# Design review of a nanobody against FlaF

The target was the flagellar biosynthesis regulator FlaF from Fodinicurvata.

Target sequence: MTDSISPSMSKAYLNAYAQAQSMRSVRSREADIFRRVIWGLKEARKSGERMQTVRAISDARRLWGVVHDSVVHPENHYPDQLKASLASIALTVLREVQSEEPDLDFLISVTASVGEGLDDAPSSSSAENS

Starting nanobody (VHH), numbered sequentially along the chain: QVQLQESGGGLVQPGGSLRLSCAASGFTPDIILSRWYRQAPGEEREFVAFIFIKFNISNYADSVKGRFTISRDNGKNTLYLQMNSLKPEDTAVYFCVADTGPDGKSWGQGTQVTVSS

All structures and binding outcomes here were predicted computationally, and none has been measured.

## The CDR2 loop

Looking at Lys54Ile, in the binder's CDR2, the predicted binding verdict was unfavorable. Lys54 had no consistent contact with the target, yet the variant could not be placed on FlaF with confidence. The contacts did not explain this, although a hydrophobic, branched side chain might have disturbed the loop's shape. The starting design remained the parent sequence, the best design so far and the basis for the next edit.

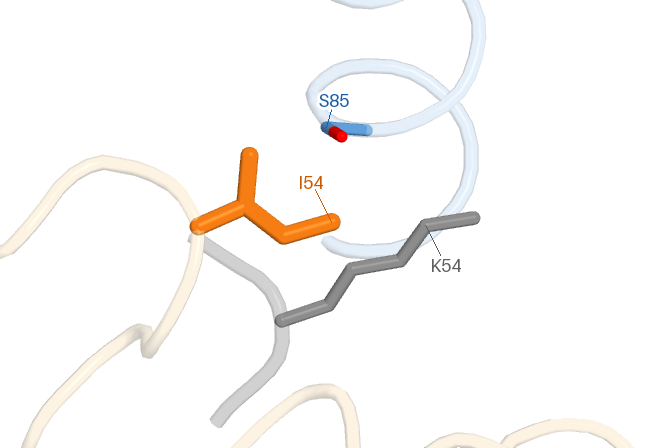
Lys54Ile is shown near target Ser85, with the old side chain in gray, the new one in orange and the target in blue. These views use one predicted model apiece and draw its polar contacts as dashes; the text counts only contacts that most of the models share.

In terms of binding the target, Phe52Asn, also in CDR2, was predicted to make the binder inferior to the parent sequence. Phe52 had rested against target Ile89, Thr92 and Val110, whereas the asparagine variant had no reliable binding position. A small polar amide was probably a poor substitute for an aromatic ring on this largely nonpolar patch, and Phe52 was kept.

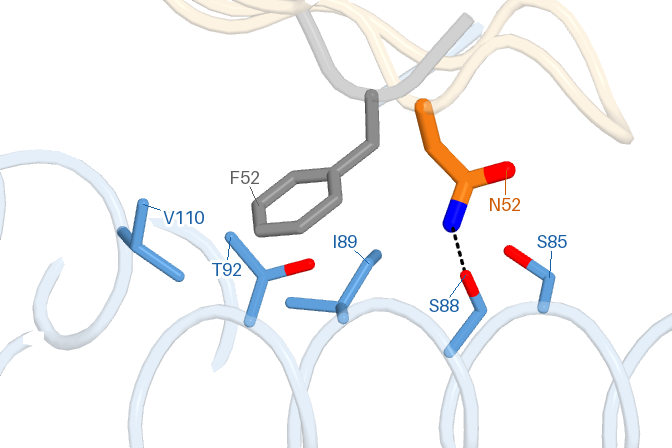
Phe52Asn is shown with target Ser85, Ser88, Ile89, Thr92 and Val110.

## CDR3 and CDR1 around target Arg95 and Glu96

When Gly101Val was introduced into the binder's CDR3, predicted binding weakened. The backbone of Gly101 had formed a hydrogen bond to target Arg95, and with valine the arrangement of the complex became uncertain. Valine branches close to the backbone and restricts its angles, which may have been incompatible with the loop's shape. The edit was dropped.

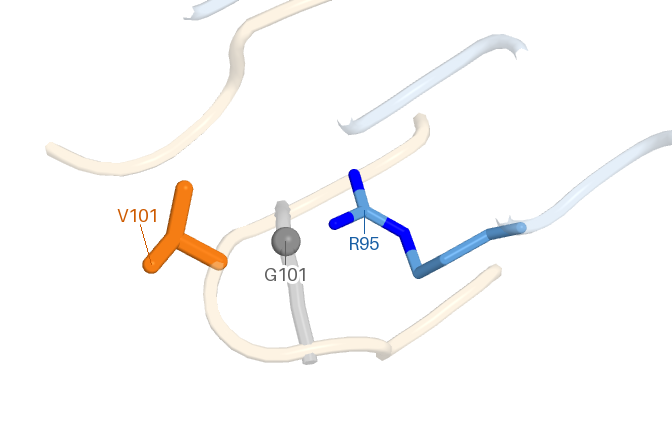
Gly101Val is shown beside target Arg95, with the variant laid onto the parent sequence's pose.

With Ile32Asp in place in CDR1, the binder outperformed the parent sequence in predicted binding. Ile32 had only grazed target Ser88, Thr92 and Arg95, and Asp32 made just a light contact with Arg95. No new bond accounted for the gain, but a negative side chain plausibly suited this polar, positively charged neighborhood better than a poorly buried hydrophobic one. This variant became the parent sequence.

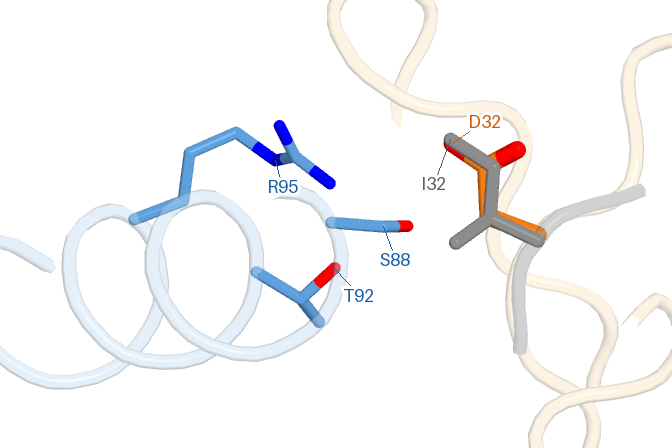
Ile32Asp is shown with target Ser88, Thr92 and Arg95.

For Lys105Pro, in CDR3, the computed binding verdict was strongly unfavorable. The binder's Lys105 had formed a salt bridge with target Glu96, and the proline variant gave no trustworthy model of the complex. Proline both removed the positive charge and constrained the backbone, so either effect could have contributed. Lys105 stayed.

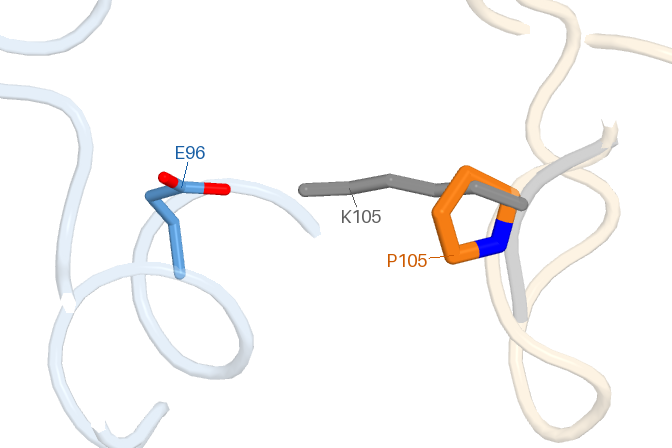
Lys105Pro is shown beside target Glu96, with the variant laid onto the parent sequence's pose.

## CDR2 aromatics against the target helices

As a ligand for FlaF, the binder carrying Phe50Arg in CDR2 was predicted to be far inferior to the parent sequence. Phe50 had lain against target Phe106, Ser109 and Val110, but the arginine variant could not be positioned reliably. Burying a charge against that mostly hydrophobic surface would probably have been costly, and the edit was not carried forward.

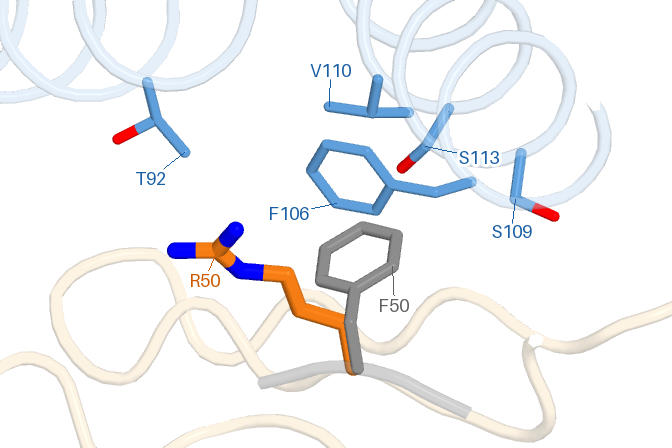
Phe50Arg is shown with target Thr92, Phe106, Ser109, Val110 and Ser113.

When Phe55Trp was introduced into CDR2, modelled binding stayed about the same. Tryptophan covered target Ala84, Ser85 and Ser88, as phenylalanine had, and added a hydrogen bond to Ser88. That bond brought no evident benefit, perhaps because a surface serine can bond just as readily with water. The parent sequence was unchanged.

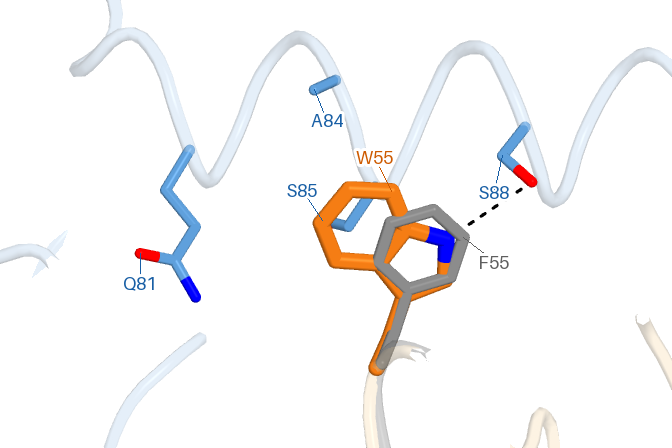
Phe55Trp is shown with target Gln81, Ala84, Ser85 and Ser88, with the old binder laid onto the new pose.

With Phe50Tyr in place in CDR2, the binder fell far short of the parent sequence in predicted binding. The original ring's fit against target Phe106, Ser109 and Val110 gave way to an uncertain complex, although tyrosine added only a hydroxyl group. Together with the arginine variant, this suggested a snug site with little tolerance for extra length or polarity. Phe50 was retained.

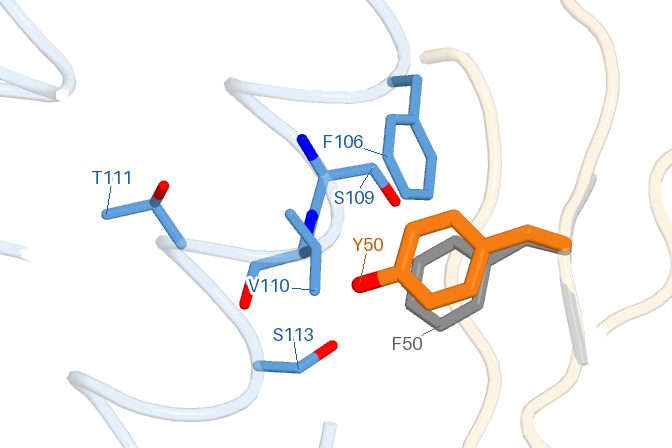
Phe50Tyr is shown with target Phe106, Ser109, Val110, Thr111 and Ser113, with the variant laid onto the parent sequence's pose.

## The charged residues of CDR3

Looking at Lys105Glu, the predicted binding verdict was strongly unfavorable. The edit reversed the charge of the binder residue that had paired with target Glu96, and no dependable binding position emerged. Repulsion between the glutamates was a likely cause. Because glutamate lacks proline's backbone constraint, this variant pointed more directly to a role for charge. It was discarded.

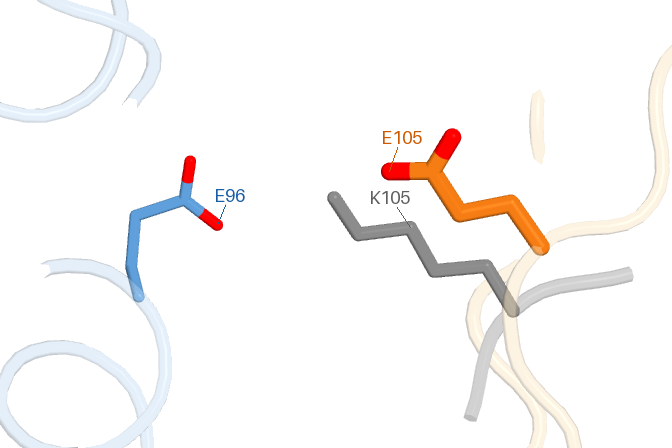
Lys105Glu is shown beside target Glu96.

In terms of binding the target, Asp99Tyr was expected to make the binder much inferior to the parent sequence. Asp99 had formed a salt bridge with target Arg95 in the starting design, but in the current parent sequence it only brushed Thr92 and Arg95. With tyrosine, the binder's placement was unresolved. Such light contacts hardly explained so large a loss, though the ring might have crowded the loop or the negative charge might still have mattered near Arg95. Asp99 was kept.

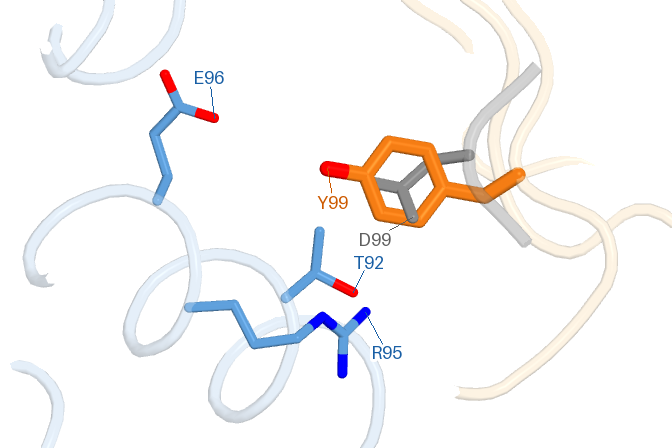
Asp99Tyr is shown with target Thr92, Arg95 and Glu96, with the variant laid onto the parent sequence's pose.

## CDR2 near target Ser85 and Ser109

When Phe55Ser was introduced into CDR2, predicted binding improved greatly. Phe55 had leaned on target Ala84, Ser85 and Ser88, while serine only skimmed Ser85 and Ile89, so the gain came with less contact at this position. Since phenylalanine and tryptophan had fared alike, one reading was that a bulky ring gained little from these small, mostly polar residues and hindered the seating of neighboring loops. The variant, carrying both Asp32 and Ser55, became the parent sequence.

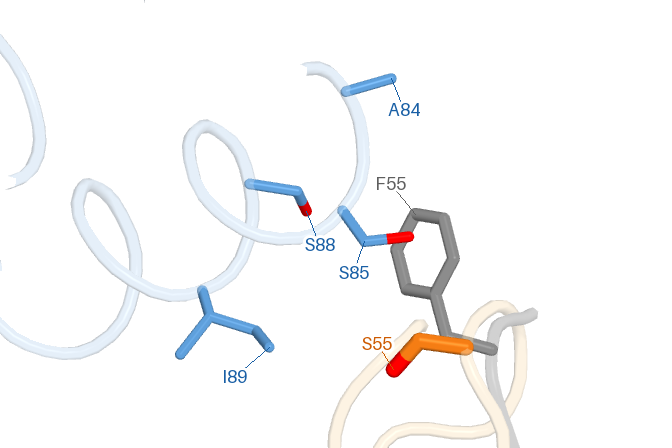
Phe55Ser is shown with target Ala84, Ser85, Ser88 and Ile89.

With Asn59Thr in place at the end of CDR2, the binder underperformed the parent sequence by a wide margin in predicted binding. Asn59 had sat against target Ser109 and hydrogen-bonded to its backbone, whereas the threonine variant lacked a well-defined position on FlaF. Threonine is also polar, but it is shorter and branched, and probably could not reproduce the amide's reach and geometry. Asn59 stayed.

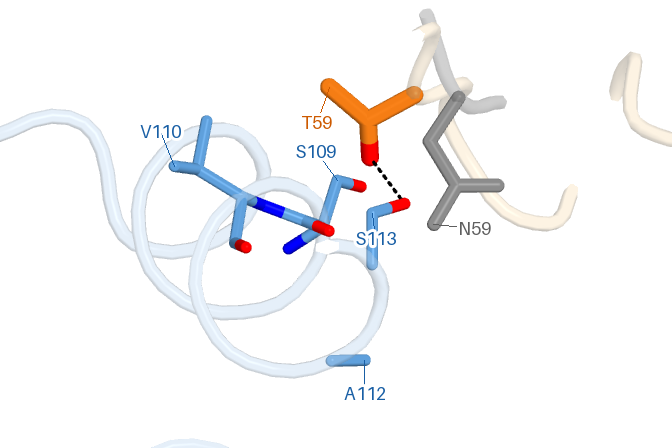
Asn59Thr is shown with target Ser109, Val110, Ala112 and Ser113.

## CDR1 and CDR3 along the target helix from Ser88 to Glu96

For Asp32Leu, in CDR1, the modelled binding verdict was strongly unfavorable. In the parent sequence that included Ser55, Asp32 formed a hydrogen bond to target Ser88. Leucine lost that bond and made only glancing contact with Arg95. Both isoleucine and leucine had now fared worse than aspartate, supporting a preference for a small polar or acidic side chain here. Asp32 was retained.

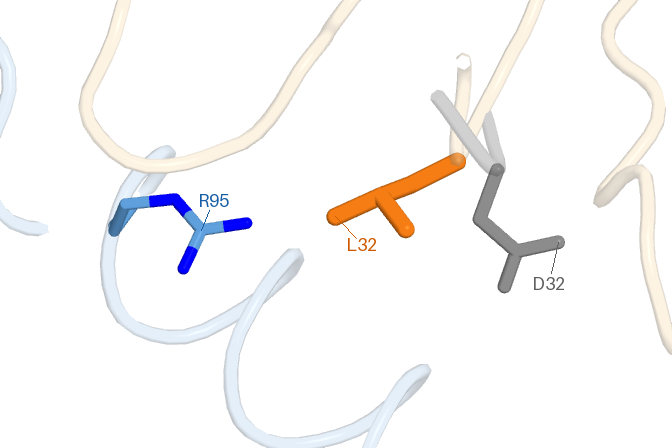
Asp32Leu is shown beside target Arg95, with the old binder laid onto the new pose.

In terms of predicted binding, Gly101Ser in CDR3 left the binder on par with the parent sequence. By this stage Gly101 was only marginally in contact with target Arg95, and serine had no persistent target contact. A small, unbranched residue may have fitted the loop where valine did not, although valine had been tried in a parent sequence with a backbone hydrogen bond at stake. The edit was not adopted.

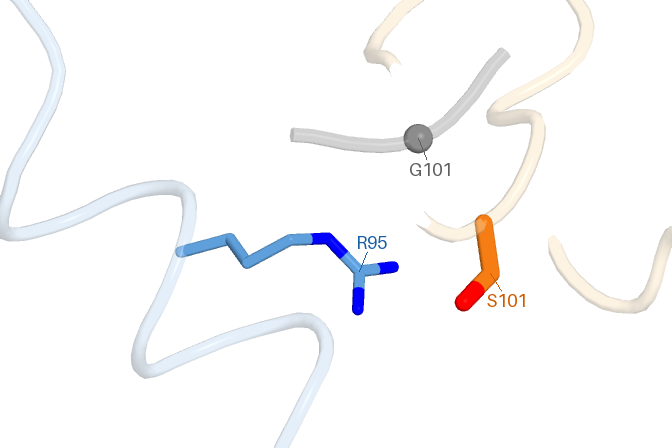
Gly101Ser is shown beside target Arg95.

When Lys105Leu was introduced into CDR3, computed binding weakened. Lys105 made only slight contact with target Glu96 in this parent sequence, and leucine made no lasting contact with the target. The binder also shifted, and its Phe52 lost contact with target Val110. All three replacements for Lys105 had removed the positive charge, which suggested that attraction to Glu96 helped orient the binder even without a close salt bridge. Lysine was kept.

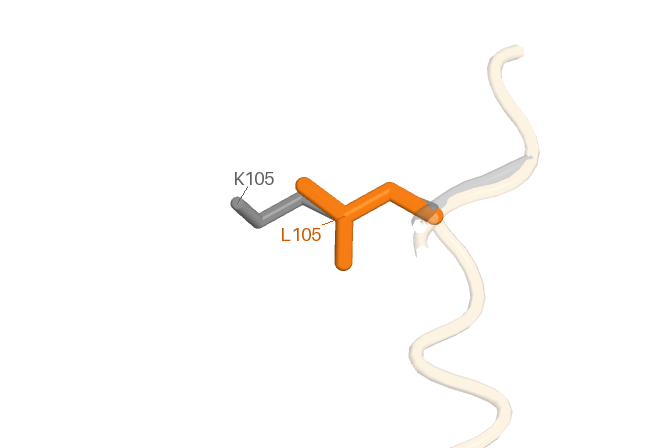
Lys105Leu is shown with the old binder laid onto the new pose and no target residue near enough to be drawn.

With Pro102Asn in place in CDR3, the binder matched the parent sequence in predicted binding. Pro102 had scarcely reached target Arg95, and asparagine did not engage the target consistently. Neither that contact nor proline's rigidity appeared to contribute much, and the parent sequence stood.

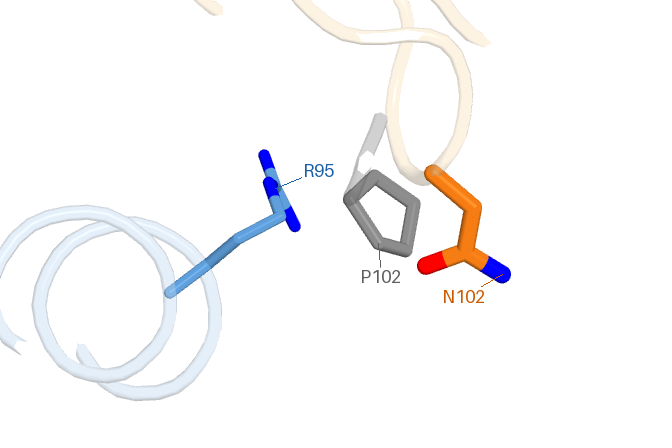
Pro102Asn is shown beside target Arg95, with the old binder laid onto the new pose.

## The interface as a whole

The best design carried Ile32Asp and Phe55Ser. Its predicted binding was far better than that of the starting nanobody, and its interface was modelled with moderate confidence.

Final sequence: QVQLQESGGGLVQPGGSLRLSCAASGFTPDIDLSRWYRQAPGEEREFVAFIFIKSNISNYADSVKGRFTISRDNGKNTLYLQMNSLKPEDTAVYFCVADTGPDGKSWGQGTQVTVSS

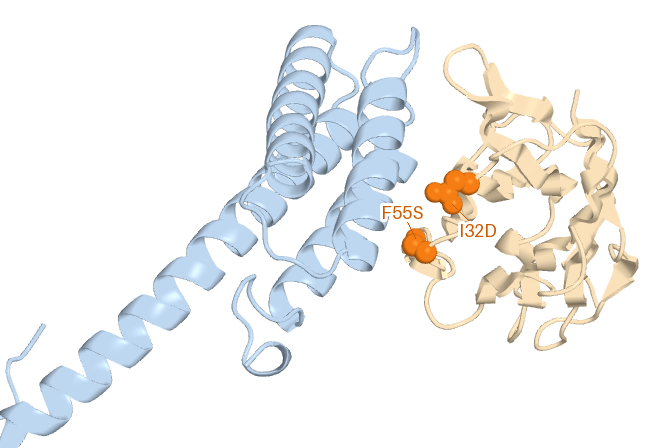
The whole final complex is shown with the target in pale blue, the binder in pale orange and the side chains from Ile32Asp and Phe55Ser as orange spheres.

The predictions favored a hydrophobic center on the binder, with Phe50 against target Phe106, Ser109 and Val110, and Phe52 against target Ile89, Thr92 and Val110. The binder's Leu33 and framework Phe47 extended this packing around target Phe106, though neither was edited.

Around that center, the predictions favored well-placed polar groups: the binder's Asp32 bonded to target Ser88, and its Asn59 to the backbone of target Ser109. The binder's Arg35 formed a salt bridge with target Glu96, and its Tyr37 a hydrogen bond with target Asp103, but their importance was untested. At binder position 55, a small serine was preferred to an aromatic ring. The binder's Lys54, Asp99 and Lys105 were best left alone despite little or no direct contact, while Ser101 and Asn102 were tolerated without gain.

On the binder, the predictions argued against longer or more polar side chains at position 50, a small polar one at 52, aliphatic ones at 32, and branching next to the backbone at 54, 59 and 101. They also disfavored a bulky ring at 99 and loss of the positive charge at 105.